# Editing a nanobody against RelE, from the N-terminal strand to the neighbouring helices

The surface this nanobody covers combines the target's N-terminal strand, two adjacent helices and the acidic C-terminal tail, with a hydrophobic patch bordered by polar and charged side chains. The target is the addiction module toxin RelE from an unclassified Quinella, possibly just one domain of it. All structures and effects on binding here are computed, and none is a laboratory measurement.

Target: MQIIPTKKFNDDVEFYIRKKKFLKIHADIKTVTDELEKGNFVGDRLEGLDLPENTAAYKVLVANSSANVGKSHGFRLIYYLAIADEIYLLAIYSKKDDIRVVSDKRIEQLIEILLRPEEE

Starting nanobody: QVQLQESGGGSVQAGGSLKLSCAASGRTLDVYDMGWFRQAPGQDREFVATILWFGSTYYADSVKGRFTISRDNAKNTGYLQMNSLKPEDTAVYYCAAADGDNLRRTRRAQYWGQGTQVTVSS

The two are predicted to dock like this:
């Protein structure tokens, strides 16, 4: 399995580092990416999304170590399991930050960007 | 806004070791992946190794088991430990960085260092 952080995901992380001072967020994220690299697709599959066949999007609960809160009150990490054993990290948000919650439509848009052909 | 400076290149005999460093300046690389590429004379620049900002590592098949990529985010510096060097490892080694995307192809790098020469003699 190959993990690919997207620009949107990195912008989310940078917000939490710079504006919220959650300096341990990289370690919190690594608890998820370690499982994904083993082929363990942790979290809940998101249903009802308009996605290509044989692909899936997931939401996983993540502790916020910087804020001393566990998974239920920590972060939500959205990732996309693509065909070629690639896993795209799409977004991350804190449960306590309702204005940053990522909608199903936004998730579909982020995935559409990934599926655009690249020029060589 | 990001400047990359390689160091640690040189000449060694086959079987030897070198450790390359890549110091970054201009801003912290909190969410930047760092990588190493290399280019031999008359060849295209090729992927060697990448380390994601959260610590995951990926290697070209030709260097797996011999090279180890690492980074020290506090020092804004990446490293490439090269062991069991072979003459075919002779190349200019370039440090690269990218925010997002898959830093395994030259077109994905957003910033490049100037390169450091590694020469492995038989």
């Amino acid at each position: 399995m190959q993990i690919i952080p997207t620009k949107k995901f990195n912008d989310d992380v940078e917000f939490y580092i710079r504006k919220k001072k959650f300096l341990k967020i990289h370690a919190d994220i690594k608890t998820v990416t370690d499982e994904l690299e083993k082929g363990n697709f942790v979290g809940d599959r998101l249903e009802g999304l308009d996605l290509p066949e044989n692909t899936a999007a997931y939401k996983v609960l993540v502790a916020n170590s910087s804020a001393n809160v566990g998974k239920s009150h920590g972060f939500r990490l959205i990732y996309y399991l693509a065909i070629a054993d690639e896993i795209y990290l799409l977004a991350i948000y804190s449960k306590k930050d309702d204005i940053r919650v990522v909608s199903d439509k936004r998730i579909e848009q982020l995935i559409e960007i990934l599926l655009r052909p690249e020029e060589e | 806004q990001v400047q990359l400076q390689e160091s640690g290149g040189g000449s060694v005999q086959a079987g030897g070791s070198l450790k390359l460093s890549c110091a970054a300046s201009g801003r912290t690389l909190d969410v930047y992946d760092m990588g190493w590429f290399r280019q031999a004379p008359g060849q295209d620049r090729e992927f060697v190794a990448t380390i994601l900002w959260f610590g995951s590592t990926y290697y070209a098949d030709s260097v797996k088991g011999r090279f180890t990529i690492s980074r020290d985010n506090a020092k804004n510096t990446g490293y490439l430990q090269m062991n069991s060097l072979k003459p075919e490892d002779t190349a200019v080694y370039y440090c690269a960085a990218a925010d997002g995307d898959n830093l395994r192809r030259t077109r994905r790098a957003q910033y490049w260092g100037q390169g450091t020469q590694v020469t492995v003699s038989s």

Numbering runs sequentially along each chain, without an antibody scheme. Every edit is to the binder, and each candidate is compared with the parent, the best design so far.

## Phe54Thr/Ser56Leu

Does the binder attach better after Phe54Thr/Ser56Leu?

Prediction: No, it attaches far less well.

In the parent's CDR2, Phe54 rests against target Ile3, Pro5, Thr33 and Leu89, while Ser56 hydrogen-bonds to target Glu37. The candidate has no reliable placement. Threonine is probably too small for that patch, and leucine's side chain cannot hydrogen-bond, but either could be responsible.

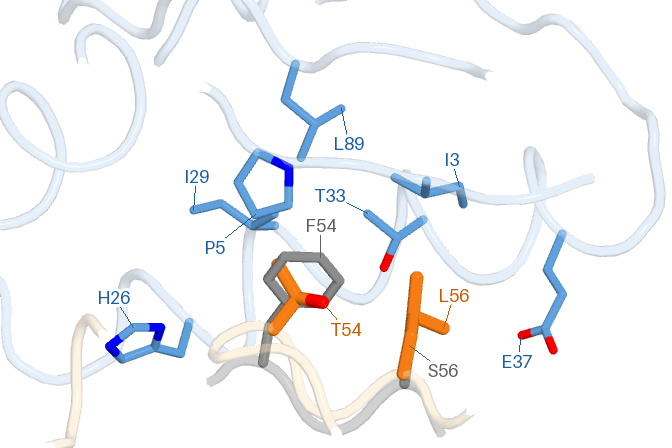
Phe54Thr/Ser56Leu near target Ile3, Pro5, Thr33, Glu37 and Leu89, with old side chains gray, new ones orange and target residues blue. Each close-up shows one of several predicted models, with close polar atoms joined by dashes; some don't hold up in repeat predictions, and the text doesn't count them.

## Trp53Tyr/Thr106Pro

Is Trp53Tyr/Thr106Pro tolerated without loss of affinity?

Prediction: Yes, and affinity even improves greatly.

In CDR2, Tyr53 keeps tryptophan's contacts with target Asn10 and His26, trading Phe9, Val13 and Ile29 for Pro5. Binder Asp30 gains a backbone hydrogen bond to target His26, and binder Arg105 a salt bridge to target Glu118. Position 106 makes no lasting contact either way, though proline may stiffen CDR3, so the credit cannot be divided. This candidate becomes the parent.

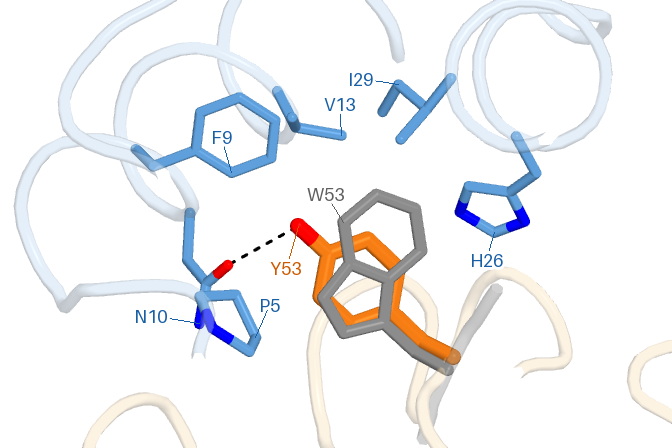
Trp53Tyr among target Pro5, Phe9, Asn10, Val13, His26 and Ile29.

## Thr28Trp/Val31Met/Asp101Tyr

Does Thr28Trp/Val31Met/Asp101Tyr raise binding?

Prediction: It doesn't; it lowers it sharply.

In CDR1, Trp28 finds no steady partner, and Met31 covers target Asn10, Val13 and Glu14 just as valine did. CDR3's Tyr101 leans on target Ile4, Pro5 and Thr6. Despite some gains elsewhere, binder Arg27 loses its salt bridge to target Glu14, and binder Leu52 and Asp99 lose packing. The added bulk may shift the loops.

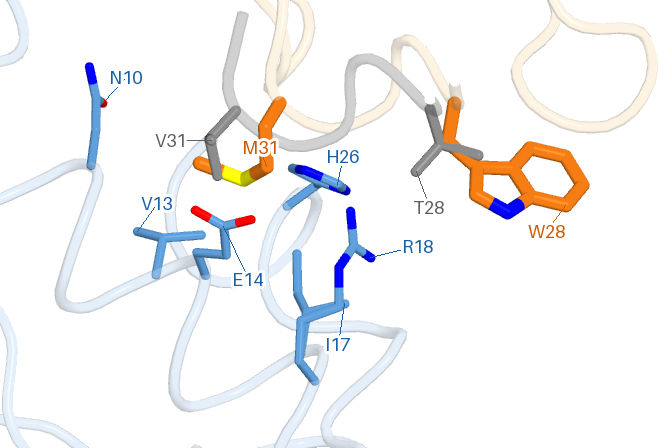
Val31Met and Thr28Trp beside target Asn10, Val13, Glu14, Ile17 and Arg18.

## Gly55Ala/Arg107His

Does Gly55Ala/Arg107His make the binder hold on better?

Prediction: No, it holds less well.

Ala55 settles against target Lys30, which glycine only grazed. His107 hydrogen-bonds to target Glu118, where arginine had no stable contact. These gains don't explain the decline. Losing glycine's flexibility in CDR2, or a positive charge near the acidic tail, might.

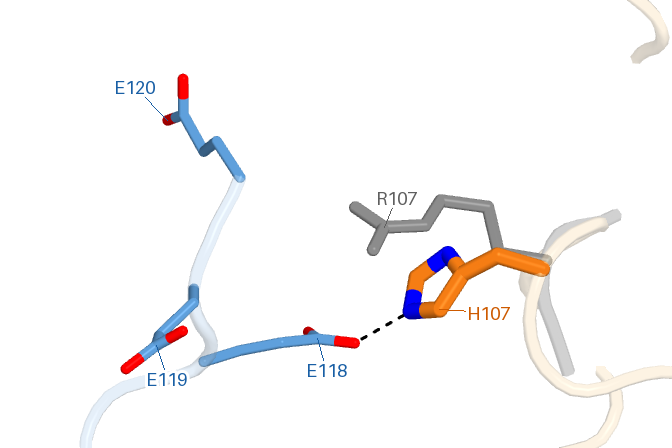
Arg107His next to target Glu118, Glu119 and Glu120.

## Tyr53His/Ser56Tyr/Tyr58Phe

Does affinity survive Tyr53His/Ser56Tyr/Tyr58Phe?

Prediction: No, much of it is lost.

No convincing complex emerges. In the parent, binder Ser56 and Tyr58 both hydrogen-bond to target Glu37, and Tyr58 also bonds to the backbone of target Ile3. Removing one hydroxyl and displacing the other plausibly breaks this network, while His53 offers a smaller ring to target Pro5 and His26.

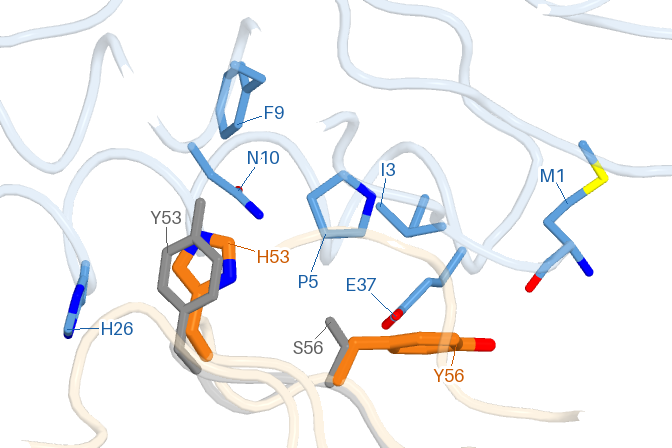
Tyr53His and Ser56Tyr, laid onto the parent's pose, near target Pro5, Asn10, His26 and Glu37.

## Arg104Glu

Does Arg104Glu strengthen binding?

Prediction: It doesn't; it weakens it greatly.

CDR3's Arg104 lies against target Gln2, and glutamate forms a hydrogen bond there instead. That looks harmless, so the charge reversal is the likelier cause, perhaps because the same loop approaches the target's acidic tail.

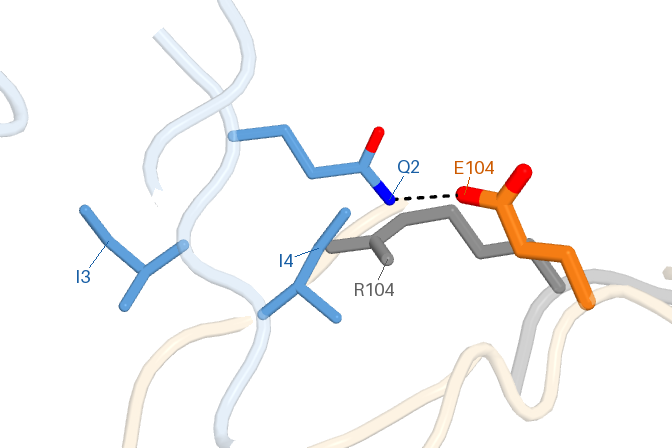
Arg104Glu beside target Gln2, Ile3 and Ile4.

## Asp99Leu/Arg104Met

Is attachment better after Asp99Leu/Arg104Met?

Prediction: No, it is much poorer.

The parent's Asp99, in CDR3, forms a salt bridge with target Lys7 and a hydrogen bond with target Asn10. Leucine's side chain can make neither, and Met104 removes the positive charge beside target Gln2. With both changes, the binder finds no dependable position.

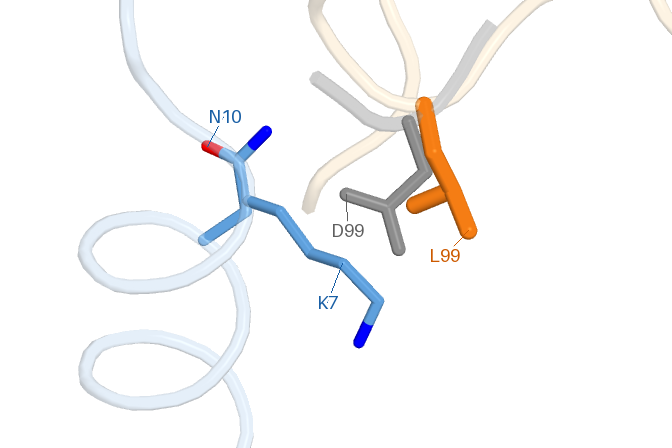
Asp99Leu facing target Lys7 and Asn10.

## Val31Thr/Asp101Gly/Arg105Lys

Is Val31Thr/Asp101Gly/Arg105Lys tolerated without losing affinity?

Prediction: Yes, and affinity even rises.

Thr31, similar in shape to valine, stays against target Val13 and Glu14 and makes a backbone hydrogen bond to Asn10. Where Asp101 only brushed the target's strand, Gly101 pairs backbone to backbone with Pro5. Lys105 gives up the salt bridge to target Glu118. The backbone bonds may outweigh that loss, though no edit is isolated. All three carry forward.

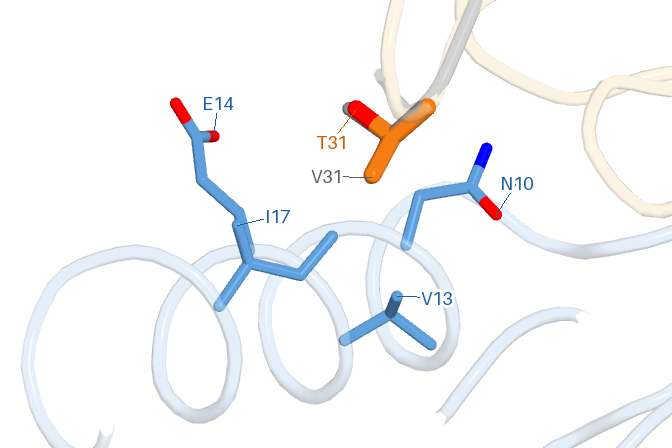
Val31Thr against target Asn10, Val13, Glu14 and Ile17.

## Asp99Arg

Does Asp99Arg raise binding?

Prediction: It doesn't; it lowers it.

The swap looks attractive, since Asp99 sits near the like charge of target Asp11, and arginine forms salt bridges with both Asp11 and Glu14. However, the bridge to target Lys7 disappears, binder Leu52 leaves target Pro5, and binder Asn102 leaves target Ile4. The short aspartate seems to seat the binder better along the strand.

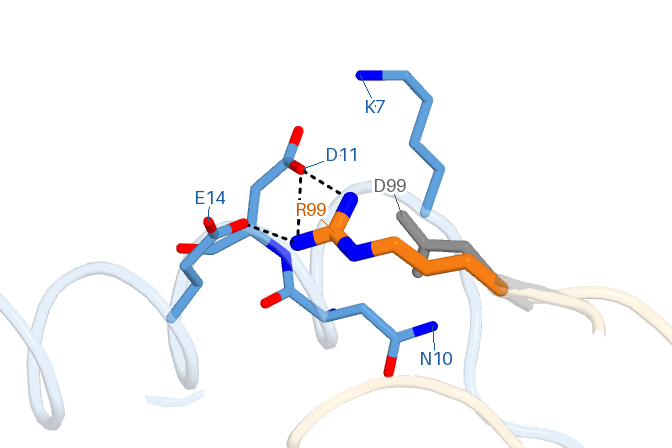
Asp99Arg among target Lys7, Asn10, Asp11 and Glu14.

## Leu52Ser/Tyr58Leu/Gly100Pro

Does the binder attach better with Leu52Ser/Tyr58Leu/Gly100Pro?

Prediction: No, it attaches far less well.

The model cannot place this candidate with confidence. Serine shrinks the side chain covering target Ile3 and Pro5, and Leu58 lacks the hydroxyl that bonded to target Ile3 and Glu37. Proline may also distort CDR3 where Gly100 skims target residues 5 to 7.

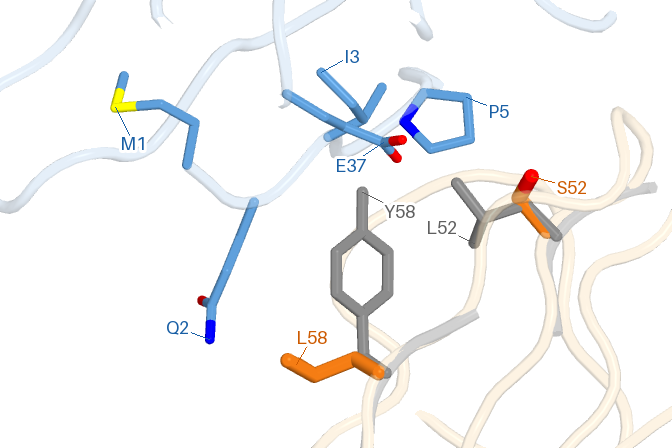
Tyr58Leu and Leu52Ser, laid onto the parent's pose, near target Gln2, Ile3, Pro5 and Glu37.

## Arg27Phe/Tyr53Trp/Gly55Ala

Is affinity preserved with Arg27Phe/Tyr53Trp/Gly55Ala?

Prediction: No, it falls steeply.

No trustworthy pose results. Phe27 cannot replace CDR1's salt bridge to target Glu14, Trp53 reverses part of an earlier improvement, and Ala55, beside target Lys30, has already appeared in a losing candidate. Tryptophan did fit in the starting design, so it is unlikely to be the whole explanation.

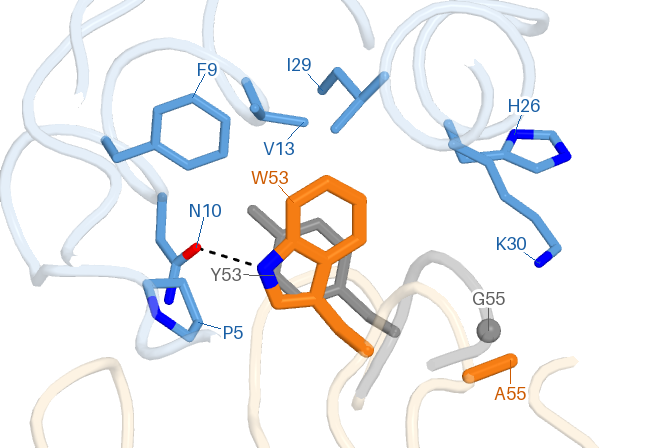
Tyr53Trp and Gly55Ala near target Pro5, Asn10, His26 and Lys30.

## Asp30Gln/Phe54Glu/Arg108Lys

Does Asp30Gln/Phe54Glu/Arg108Lys improve binding?

Prediction: It doesn't; binding drops sharply.

The binder's placement becomes uncertain. Glu54 would bring a charge into the largely hydrophobic patch around target Ile3, Ile29 and Leu89, making it the main suspect. Gln30 also forfeits the salt bridge to target Arg18, while Lys108 keeps the charge that paired with target Glu120.

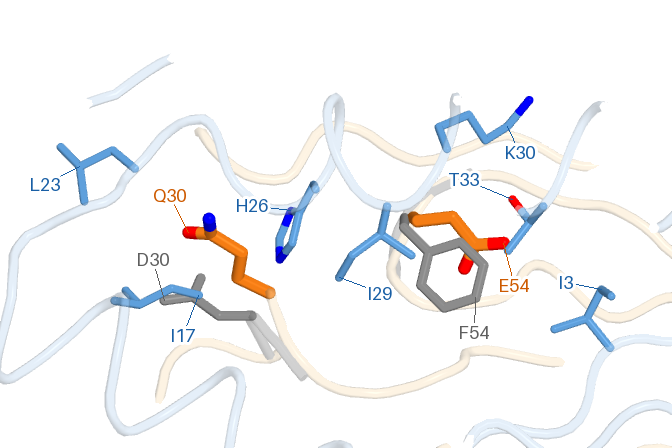
Phe54Glu and Asp30Gln, laid onto the parent's pose, near target Ile3, Ile17, His26, Ile29 and Thr33.

## Asp30Trp/Thr31Leu/Gly55Asp

Does Asp30Trp/Thr31Leu/Gly55Asp give a firmer hold?

Prediction: No, a far weaker one.

Trp30 lies on target Val13 and Ile17, abandoning the bonds to Arg18 and His26. Leu31 loses target Val13, and Asp55 does not pair with nearby target Lys30. Hydrogen bonds from binder Tyr58 to target Glu37 and binder Asp99 to target Asn10 also vanish. The new hydrophobic contact apparently cannot repay these losses.

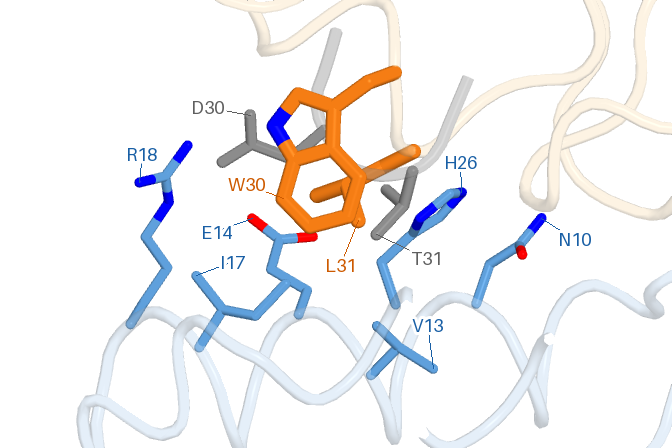
Thr31Leu and Asp30Trp by target Val13, Glu14, Ile17, Arg18 and His26.

## Arg104Lys

Is Arg104Lys tolerated without loss of affinity?

Prediction: Yes, and affinity even improves.

Lysine rests against target Gln2 as arginine did, so the contacts don't explain the gain. Alongside the glutamate and methionine candidates, it suggests that this position prefers a positive charge, with the slimmer side chain perhaps fitting more easily. Lys104 joins the parent.

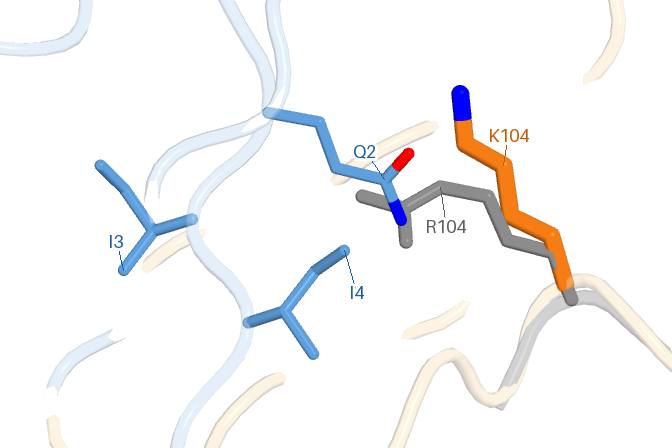
Arg104Lys beside target Gln2, Ile3 and Ile4.

## Asp30Ala/Tyr58Phe/Arg108Val

Does Asp30Ala/Tyr58Phe/Arg108Val increase binding?

Prediction: It doesn't; it reduces it.

Phe58 touches target Gln2, Ile3 and Glu37 but has no hydroxyl for hydrogen bonding. Binder Ala30 and Thr31 make backbone bonds to target Glu14, yet salt bridges disappear between binder positions 27, 30 and 108 and target Glu14, Arg18 and Glu118, respectively. Those polar losses probably add up.

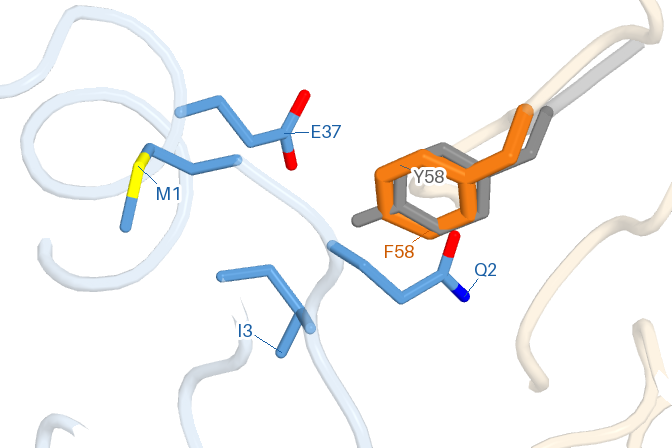
Tyr58Phe near target Met1, Gln2, Ile3 and Glu37.

## Ser56Phe/Tyr58Arg/Asn102Gln

Does the binder attach better after Ser56Phe/Tyr58Arg/Asn102Gln?

Prediction: No, it attaches much less well.

No well-defined complex forms. Both hydroxyls that bonded to target Glu37 are gone, and although arginine could in principle pair with it, bulky Phe56 may interfere. Gln102 also lengthens a side chain that hydrogen-bonded to target Gln2 and touched Ile4.

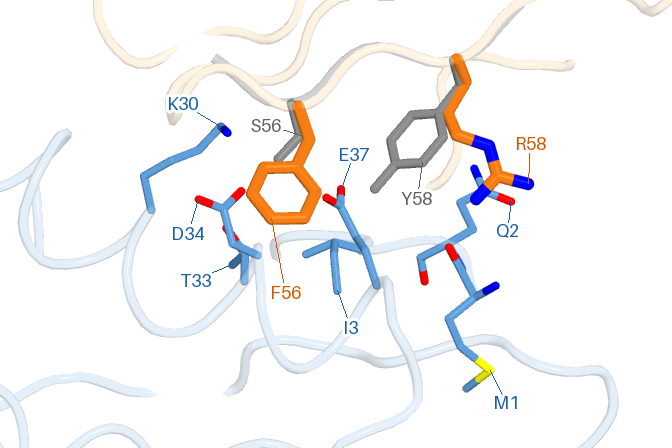
Tyr58Arg and Ser56Phe, laid onto the parent's pose, near target Gln2, Ile3, Thr33 and Glu37.

## What this target wants

The best design carries Val31Thr/Trp53Tyr/Asp101Gly/Arg104Lys/Arg105Lys/Thr106Pro. It has a confidently modelled interface and is predicted to bind far better than the starting nanobody.

Final nanobody: QVQLQESGGGSVQAGGSLKLSCAASGRTLDTYDMGWFRQAPGQDREFVATILYFGSTYYADSVKGRFTISRDNAKNTGYLQMNSLKPEDTAVYYCAAADGGNLKKPRRAQYWGQGTQVTVSS

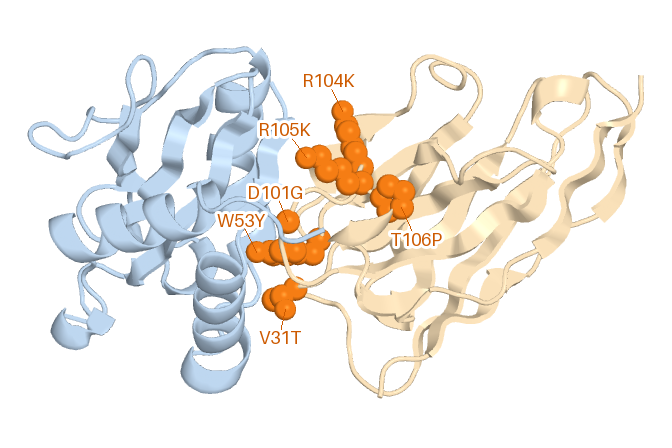
The final complex, with the target pale blue, the binder pale orange and side chains that differ from the start as orange spheres.

The predictions favor a hydrophobic and aromatic centre in CDR2: Leu52 and Phe54 over target Ile3 and Pro5, and Tyr53 between target Asn10 and His26. Beside it, they favor hydroxyls at binder positions 56 and 58 for target Glu37.

In CDR1, they favor Arg27 opposite target Glu14, Asp30 opposite target Arg18 and a compact residue at 31. In CDR3, they favor Asp99 for target Lys7 and Asn10, Gly101 and Asn102 along the strand, lysine at 104, and arginines at 107 and 108 for the acidic tail. Only the preferences at 99 and 104 rest on single edits; the rest are inferred from contacts and combined changes.

The same predictions argue against a polar residue at 54, bulk at 31 or 56, replacing Gly55, and reversing the charge at 99 or 104. New contacts alone are a poor guide here, since several candidates gain them and are still expected to bind less well.